# Reading an antibody interface with phospholipase C

The starting design is an antibody Fv modelled against phospholipase C from Actinomycetes, with its loops gathered around the target's surface loops and neighbouring strands. Everything said here about structure and binding comes from computed predictions, not measurements.

Target sequence: MHGEAVALRLGNASASSAHFAVHSGAGAPPSSVDVLGEAVVSVPVRDSYRLAVQGPDRFRFELSGSRTGEAAGVDVQARHTEHGLALELRNDGPQDITLRLRSVGHPGHEEQVRVAAGGAQPLAWPTHRGWYDVEITTPQDTTYRCRVTGRSDDARATG

Starting design: VH: EVKLEESGGGLVQPGGSMKLSCVASGFTSDSYVLNWVRQSPEKGLEWVAEILKPEDEAVTYYAESVKGRFTISSDKSKRSVYLQMNNLRAEDTGIYFCSLILNTYEYWGQGTLVTVSS VL: QAVVTQESALTTSPGETVTLTCRSSTGAITKKTSLNWVQEKPDHLFTGLIGGTTIRLPGVPARFSGSLIGDKAALTITGAQTDDEAIYFCALITDDGIVFGGGTKLTVL

Co-folded model of the target and the binder:
Amino acid sequence: MHGEAVALRLGNASASSAHFAVHSGAGAPPSSVDVLGEAVVSVPVRDSYRLAVQGPDRFRFELSGSRTGEAAGVDVQARHTEHGLALELRNDGPQDITLRLRSVGHPGHEEQVRVAAGGAQPLAWPTHRGWYDVEITTPQDTTYRCRVTGRSDDARATG
Amino acid sequence: EVKLEESGGGLVQPGGSMKLSCVASGFTSDSYVLNWVRQSPEKGLEWVAEILKPEDEAVTYYAESVKGRFTISSDKSKRSVYLQMNNLRAEDTGIYFCSLILNTYEYWGQGTLVTVSS
Amino acid sequence: QAVVTQESALTTSPGETVTLTCRSSTGAITKKTSLNWVQEKPDHLFTGLIGGTTIRLPGVPARFSGSLIGDKAALTITGAQTDDEAIYFCALITDDGIVFGGGTKLTVL
Repeated sequence: MHGEAVALRLGNASASSAHFAVHSGAGAPPSSVDVLGEAVVSVPVRDSYRLAVQGPDRFRFELSGSRTGEAAGVDVQARHTEHGLALELRNDGPQDITLRLRSVGHPGHEEQVRVAAGGAQPLAWPTHRGWYDVEITTPQDTTYRCRVTGRSDDARATG
Repeated sequence: EVKLEESGGGLVQPGGSMKLSCVASGFTSDSYVLNWVRQSPEKGLEWVAEILKPEDEAVTYYAESVKGRFTISSDKSKRSVYLQMNNLRAEDTGIYFCSLILNTYEYWGQGTLVTVSS
Repeated sequence: QAVVTQESALTTSPGETVTLTCRSSTGAITKKTSLNWVQEKPDHLFTGLIGGTTIRLPGVPARFSGSLIGDKAALTITGAQTDDEAIYFCALITDDGIVFGGGTKLTVL
């Protein structure tokens, strides 16, 4: 979270462009962007914000929080790997922060990760048949919530 | 309180067909995984079939021993999941349970007995 | 194909601490493994106890805990009660289905 906007980094490794819909809440209509490779989209926010990004492969990224909360400097990046989901938890804030990660709706996992001020922590997250749904919160900032949902291409088998 | 109720079991001859039902209630998420699991004295607990996100994608998976003979399906409006069993064999005899996986939590129904015998 | 191995039987006494173990043939069980503990009581009454190796389900008594011992999953009952006499199953949730252990018959005398 930087200044009066949230920067969203949207990636697409395929040869075709991918469509992302960005919802900023508060009754505003969604905006959309087509991405080939990588794009950065700045979403202006007030002190409190609530955003949602919808992308390909059932990808959904939800973010809410406060510009002045302890988690305002937290940046969550999600990337598909050969066998799952790789997260990078960055903390650009001035204080150490403990993040709680929890699977939602799927067989899964729960973990707490401490990210030092200015630091980052890579984290492999288990998937079920390629599906993931991860909710990220912190007791240090009850306004903060991030949720990452999707399915990796490797798990698109039907029985 | 999460509740699962199986029904539809009974006696059937080899080669016959039967349809089991599982009604799920007591939770608000529409993102969950439901499995059919059976228990027999010979094999203990054995996974049979899975339906992933039955109120959305409804993606299905089967154990090799039942693939081609069993079909799992769902009815979103009733929060119900079904197991259609065709070409039944003696080794399919057992108590059939639906098992709901919601987050890290696994819930079980009471089971319904299926007996495949002449 | 994974094989999940459990002790076939264990005996304990009321008030004692007992630990059941679960091993997977496919490798070490970790905190990220989708592994559940399930209790079976007569007649075929199954109750989930532990999910994700360590997470107690709502309503499960605090004397039940899940942990890792080396490369195995463990279910520990601290202060066993006579009502804990049951069969305990380890369930490994994989992308190829659920693999159950043979169950551990716990006797409380």

Numbering runs sequentially along each chain, without a standard antibody scheme. Heavy-chain CDR-H2 faces target Arg58, His128, Arg129 and Trp131, while CDR-H3 lies along the target stretch from Gly105 to His109. Light-chain CDR-L1 meets target His109 and Pro126, and CDR-L3 reaches Arg129. Each mutant is compared with the parent sequence, meaning the best design so far.

## 1. Light-chain Asp96

Light-chain Asp96 only grazes target Arg129. What happens with glutamate in its place?

Result: The mutant ranks about the same, and the parent sequence stays. The longer acid still only grazes Arg129, so extra reach seems to add little. Heavy-chain Tyr61 loses its hydrogen bond to target Arg151.

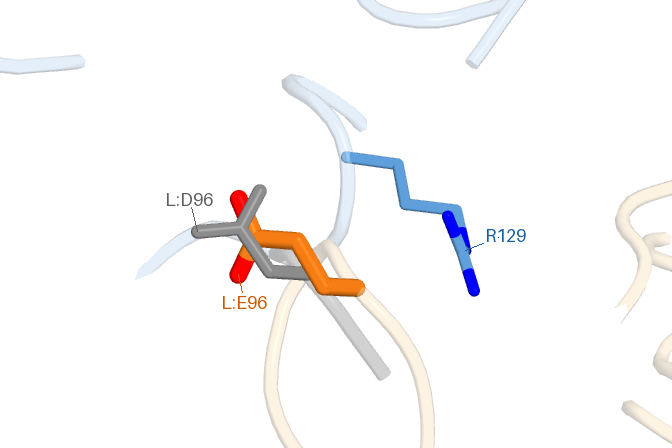
Glutamate in place of light-chain Asp96 near target Arg129, with the old side chain gray, the new one orange and target residues blue, as in all the close-ups. The close-ups each come from a single predicted structure, whose polar contacts are dashed; the text follows the consensus of the predictions, so the two can differ.

## 2. Heavy-chain Lys53 and Glu57, light-chain Lys32

Heavy-chain Lys53 rests on target Trp131, and heavy-chain Glu57 forms a salt bridge with target Arg58. Light-chain Lys32 lies against target His109 and Pro126 and hydrogen-bonds to the Ala124 backbone. How do leucine, glutamine and alanine fare in their respective places?

Result: This is a far poorer predicted binder, with no reliable pose. Losing a charge pair and shortening a packed side chain could both hurt, but their effects cannot be separated.

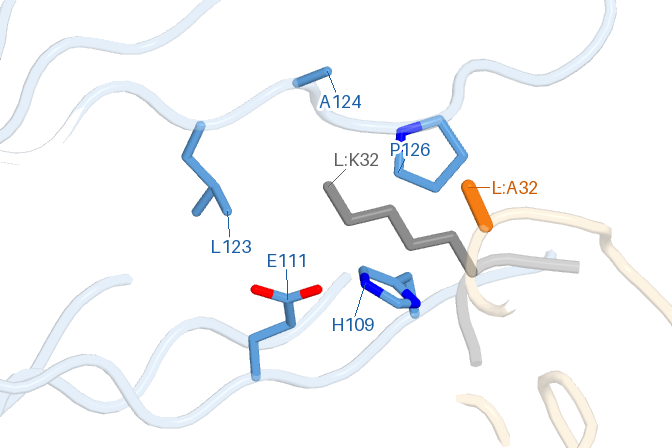
Alanine in place of light-chain Lys32, with target His109, Ala124 and Pro126.

## 3. Heavy-chain Lys53

What about isoleucine alone in place of heavy-chain Lys53, the neighbour of target Trp131?

Result: Predicted binding is essentially unchanged, and the parent sequence stays. Isoleucine makes no lasting contact, heavy-chain Leu52 gains packing against target His128, and the Tyr61 bond to target Arg151 is again lost. The lysine's contact appears dispensable.

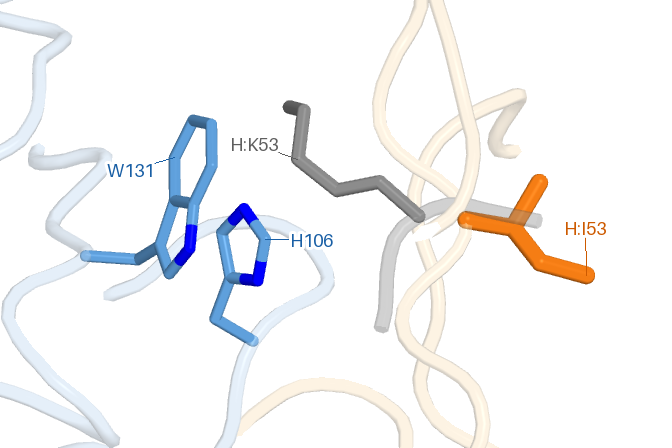
Isoleucine in place of heavy-chain Lys53, with target His106 and Trp131.

## 4. Heavy-chain Tyr32

Heavy-chain Tyr32 brushes target Gly105. How does threonine do in its place?

Result: The ranking hardly moves, so the replacement is not kept. Threonine also just brushes Gly105, suggesting that the ring contributes little. Heavy-chain Asp30 gains a salt bridge to target Arg147 without evident benefit.

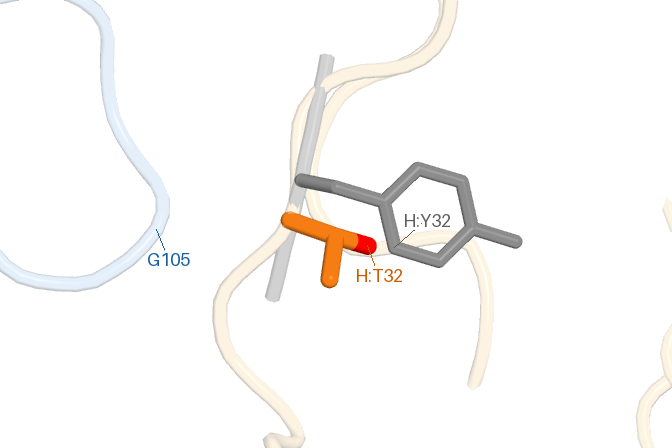
Threonine in place of heavy-chain Tyr32, beside target Gly105.

## 5. Heavy-chain Glu50, light-chain Asp96

Heavy-chain Glu50 hydrogen-bonds to target His128 and forms a salt bridge with Arg129, which light-chain Asp96 grazes. What follows from isoleucine in place of Glu50 and tyrosine in place of Asp96?

Result: The mutant ranks far lower and has no trustworthy pose. Both acids near the arginine are gone. Glu50 is the likelier loss, since isoleucine can make neither of its polar interactions.

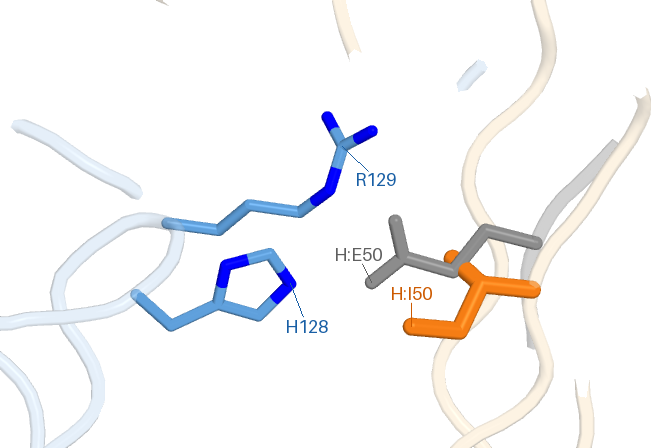
Isoleucine in place of heavy-chain Glu50, overlaid on the parent's pose beside target His128 and Arg129.

## 6. Heavy-chain Ser31

Heavy-chain Ser31 makes only glancing contact with target Val104, Gly105 and Asp133. What does tyrosine do in its place?

Result: The replacement is predicted to weaken binding. Yet tyrosine hydrogen-bonds to target His106 and packs against His106, Asp133 and Thr149. These contacts do not explain the decline, though a rigid ring may sit awkwardly on this polar patch.

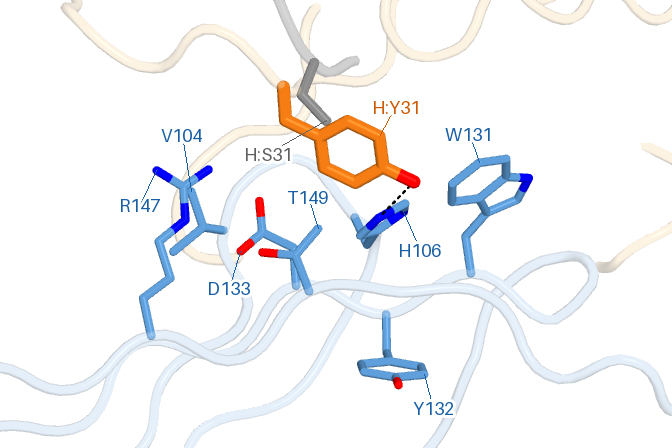
Tyrosine in place of heavy-chain Ser31, with target His106, Asp133 and Thr149.

## 7. Heavy-chain Glu50, light-chain Lys32

Heavy-chain Glu50 engages target His128 and Arg129, and light-chain Lys32 meets target His109, Ala124 and Pro126. How do threonine in place of Glu50 and glutamine in place of Lys32 compare?

Result: Predicted binding is much weaker, and no dependable pose emerges. Threonine is polar but short and uncharged, so it probably cannot stand in for glutamate. The glutamine may share the blame.

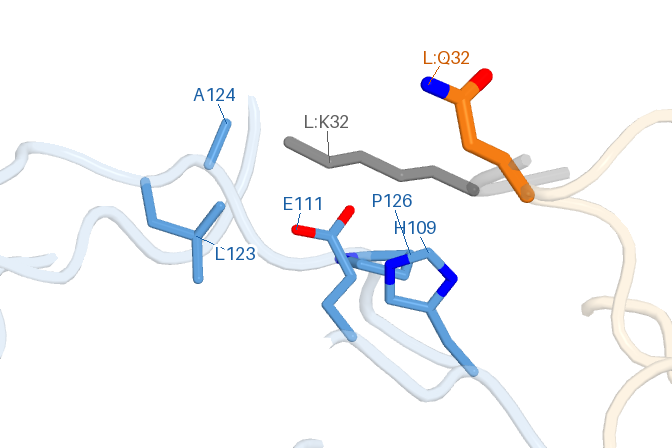
Glutamine in place of light-chain Lys32, with target His109, Ala124 and Pro126.

## 8. Heavy-chain Lys53, light-chain Ser34

Heavy-chain Lys53 rests on target Trp131, while light-chain Ser34 skims target Pro107 and Gly108. What comes of arginine in place of Lys53 and leucine in place of Ser34?

Result: The mutant is a better predicted binder and becomes the parent sequence. Arginine keeps the Trp131 contact and also packs against and hydrogen-bonds to target His106. Leucine nestles against target Pro107, Gly108 and Pro126, plausibly filling nonpolar space that serine leaves open. Heavy-chain Leu52 and Asn103 gain contacts too, while Tyr61 lets go of target Arg151. Either replacement could account for the gain.

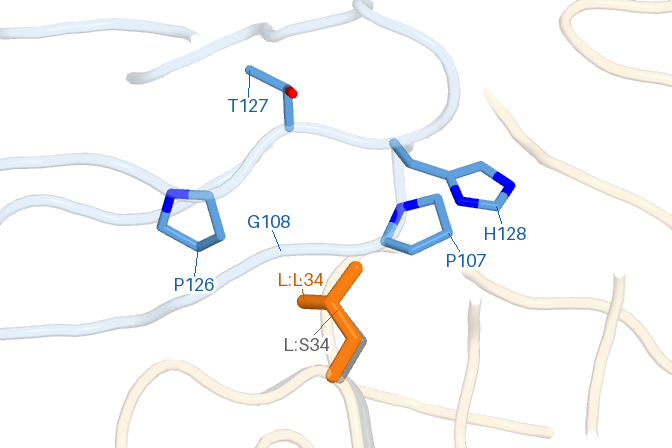
Leucine in place of light-chain Ser34, with target Pro107, Gly108 and Pro126.

## 9. Heavy-chain Tyr105, light-chain Asp95

Heavy-chain Tyr105 has no lasting target contact. Light-chain Asp95 lies against target Arg129 and shares backbone-mediated hydrogen bonds with it. What if threonine takes the place of each?

Result: The mutant ranks much lower. Light-chain Thr95 holds Arg129 only through its own backbone, and heavy-chain Thr105 stays out of contact. Heavy-chain Leu52 also releases target Arg129, and Arg53 releases target His106. A looser grip on Arg129 is a likely cause, although Tyr105 may support its own loop.

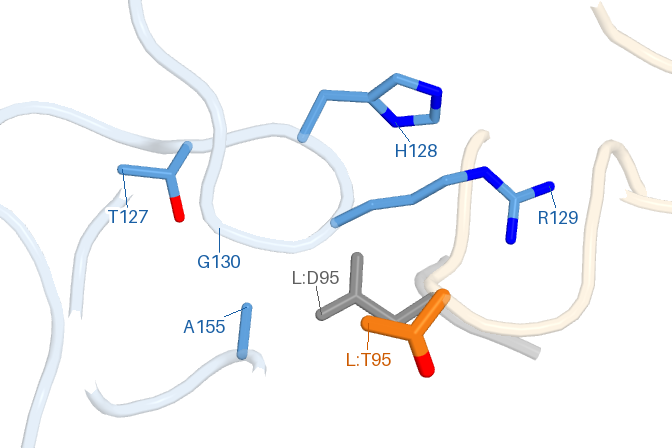
Threonine in place of light-chain Asp95, with target His128 and Arg129.

## 10. Heavy-chain Ser31 and Glu50, light-chain Gly97

Heavy-chain Ser31 skims target Val104 to His106 and Asp133. Heavy-chain Glu50 holds target His128 and Arg129, and light-chain Gly97 grazes that arginine. What is the effect of tyrosine in place of both Ser31 and Glu50, with isoleucine in place of Gly97?

Result: The set is predicted to weaken binding sharply, leaving the pose uncertain. It combines a tyrosine that is unfavorable alone with loss of the Glu50 salt bridge, and isoleucine may restrict a loop that needs glycine's flexibility.

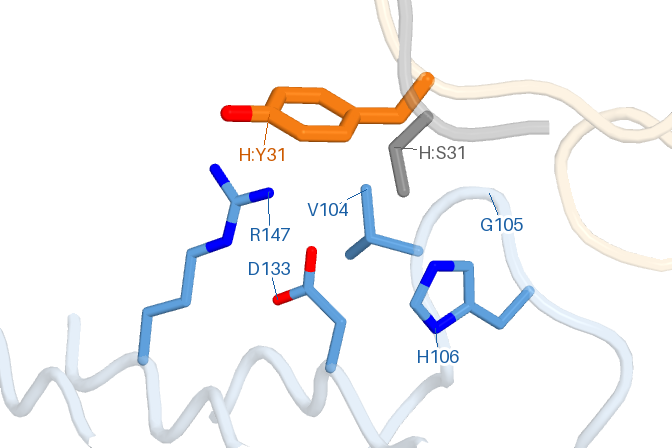
Tyrosine in place of heavy-chain Ser31, overlaid on the parent's pose near target His106 and Asp133.

## 11. Heavy-chain Tyr32 and Leu102, light-chain Gly97

Heavy-chain Tyr32 and Leu102 brush target Gly105, and light-chain Gly97 brushes target Arg129. How do arginine, phenylalanine and arginine fare in their respective places?

Result: This is a much poorer predicted binder, without a reliable pose. The slight original contacts do not explain so large a drop. Crowding is possible, as is repulsion between light-chain Arg97 and target Arg129.

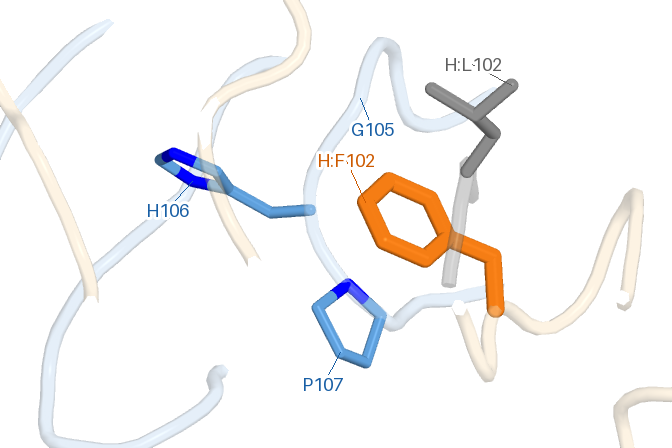
Phenylalanine in place of heavy-chain Leu102, overlaid on the parent's pose near target Gly105, His106 and Pro107.

## 12. Heavy-chain Ser31 and Arg53, light-chain Leu34

Heavy-chain Ser31 skims the target around His106, and heavy-chain Arg53 contacts His106 and Trp131. Light-chain Leu34 sits against target Pro107, Gly108 and Pro126. What happens with tyrosine, isoleucine and alanine in their respective places?

Result: The mutant ranks far lower, and its placement is unresolved. Isoleucine at heavy-chain 53 is neutral in mutant 3, so suspicion falls more on the tyrosine and on alanine's inability to fill leucine's space.

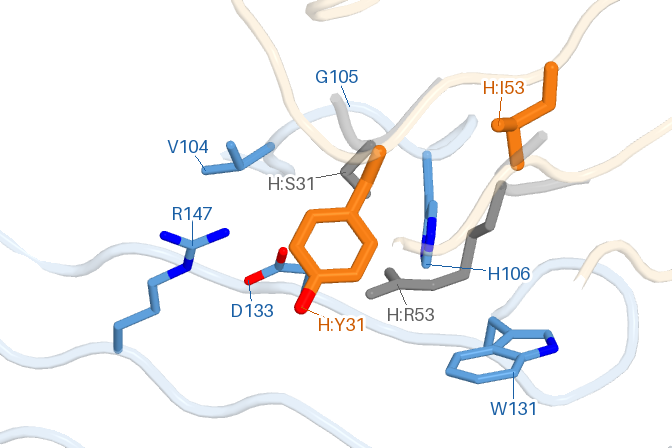
Tyrosine and isoleucine in place of heavy-chain Ser31 and Arg53, overlaid on the parent's pose near target His106, Trp131 and Asp133.

## 13. Light-chain Lys32

Light-chain Lys32 lies against target His109 and Pro126 and hydrogen-bonds to the Ala124 backbone. How does isoleucine do in its place?

Result: The replacement is predicted to strengthen binding, and this mutant becomes the parent sequence. Isoleucine gives up the hydrogen bond but packs against His109, Ala124 and Pro126, so the site seems to value nonpolar bulk over charge. Light-chain Lys31 gains contact with target Glu111, while heavy-chain Glu57 loses contact with target Trp131.

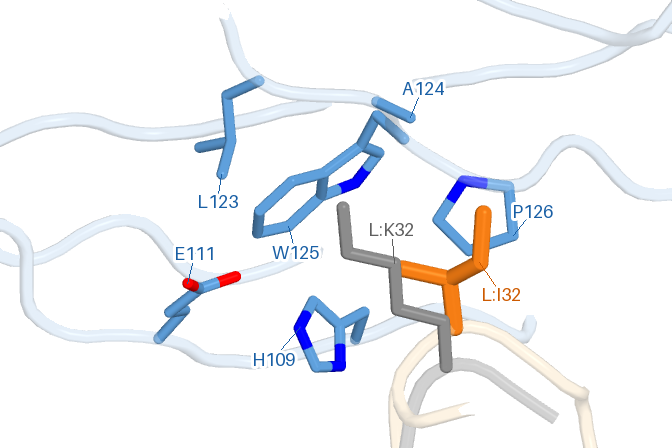
Isoleucine in place of light-chain Lys32, with target His109, Ala124 and Pro126.

## 14. Heavy-chain Val33 and Pro54

Heavy-chain Val33 rests on target Pro107, while heavy-chain Pro54 has no lasting target contact. What do serine in place of Val33 and aspartate in place of Pro54 bring?

Result: The mutant ranks level with the parent sequence and is not kept. Serine still meets Pro107. Aspartate hydrogen-bonds to target His106 and packs against His106 and Trp131. Heavy-chain Arg53 gives up His106 and no longer sits near the like charge of target Arg58. Trading one histidine partner for another may explain the tie.

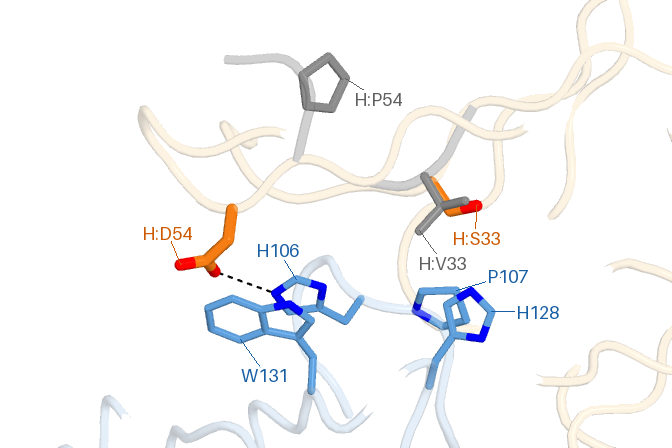
Aspartate and serine in place of heavy-chain Pro54 and Val33 near target His106, Pro107 and Trp131, with the old binder overlaid on the new pose.

## 15. Heavy-chain Ser29, Ser31 and Glu55

On the heavy chain, Ser29 grazes target Gly105, Ser31 now hydrogen-bonds to target His106, and Glu55 makes no lasting contact. How do phenylalanine, lysine and aspartate fare in their respective places?

Result: Predicted binding stays about the same, as does the parent sequence. Phenylalanine finds no steady partner. Lysine forms a salt bridge with target Asp133 but approaches the positive Arg147, and aspartate pairs with target Arg58. Heavy-chain positions 31 and 53 both lose their bonds to His106, perhaps cancelling the gains.

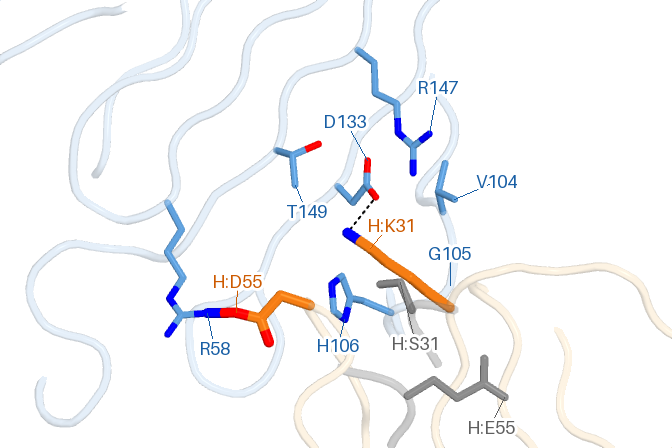
Lysine and aspartate in place of heavy-chain Ser31 and Glu55, with target Arg58, Asp133 and Arg147.

## 16. Heavy-chain Ser31 and Pro54, light-chain Thr53

Heavy-chain Ser31 hydrogen-bonds to target His106, while heavy-chain Pro54 and light-chain Thr53 have no lasting target contact. What follows from lysine, aspartate and valine in their respective places?

Result: The mutant ranks higher and becomes the parent sequence. Lysine bridges to target Asp133 and packs along Gly105 and His106, though it remains near Arg147. Aspartate hydrogen-bonds to His106 and rests against Trp131, and valine stays out of contact. Heavy-chain Leu52 gains contact with His106 as Arg53 loses it. Aspartate may supply the histidine bond that lysine gives up, but no replacement here is tested alone.

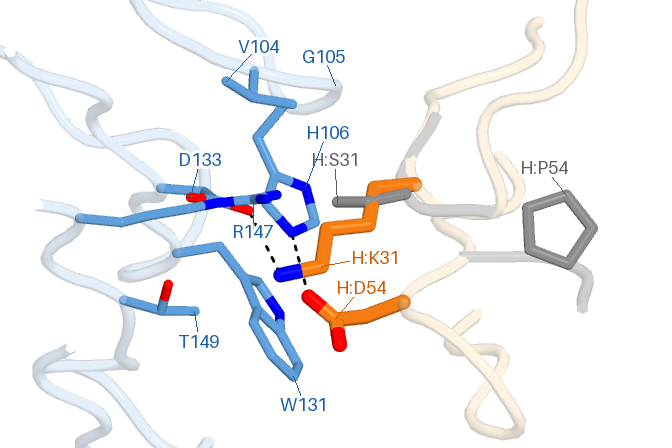
Lysine and aspartate in place of heavy-chain Ser31 and Pro54, with target His106, Trp131, Asp133 and Arg147.

## What this target wants

Mutant 16 is the best design overall, ranking far above the start with a confidently predicted interface. It carries heavy-chain Lys31, Arg53 and Asp54, and light-chain Ile32, Leu34 and Val53.

Final design: VH: EVKLEESGGGLVQPGGSMKLSCVASGFTSDKYVLNWVRQSPEKGLEWVAEILRDEDEAVTYYAESVKGRFTISSDKSKRSVYLQMNNLRAEDTGIYFCSLILNTYEYWGQGTLVTVSS VL: QAVVTQESALTTSPGETVTLTCRSSTGAITKITLLNWVQEKPDHLFTGLIGGVTIRLPGVPARFSGSLIGDKAALTITGAQTDDEAIYFCALITDDGIVFGGGTKLTVL

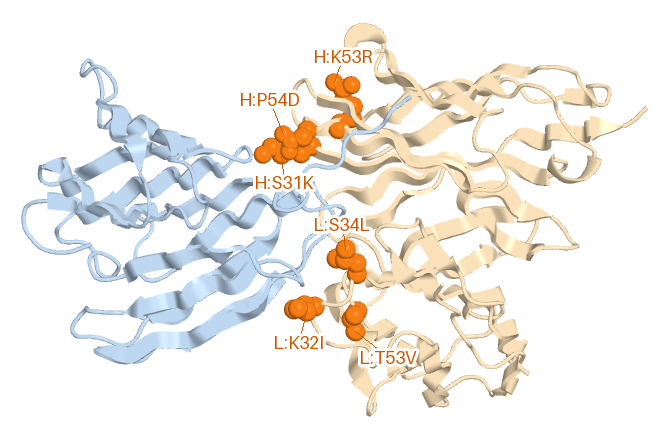
The whole final complex, with the target pale blue, the binder pale orange and side chains that differ from the start as orange spheres.

The predictions favor keeping heavy-chain Glu50 and light-chain Asp95 around target His128 and Arg129, and heavy-chain Glu57 opposite target Arg58. Every mutant that replaces one of these acids ranks far lower, though always with other replacements present.

They also favor branched nonpolar side chains at light-chain 32 and 34, against the surface formed by target Pro107, His109, Ala124 and Pro126. Ile32 has the clearest support because it is tested alone. Around target His106 and Asp133, they favor heavy-chain Lys31 and Asp54 together, with Leu52 packing against target His106, Arg129 and Trp131.

The models argue against tyrosine at heavy-chain 31 and, less directly, against alanine at light-chain 32 or 34 and bulky residues at light-chain 97. Added contacts alone are a poor guide, since a new hydrogen bond or salt bridge can leave predicted binding unchanged or accompany a decline.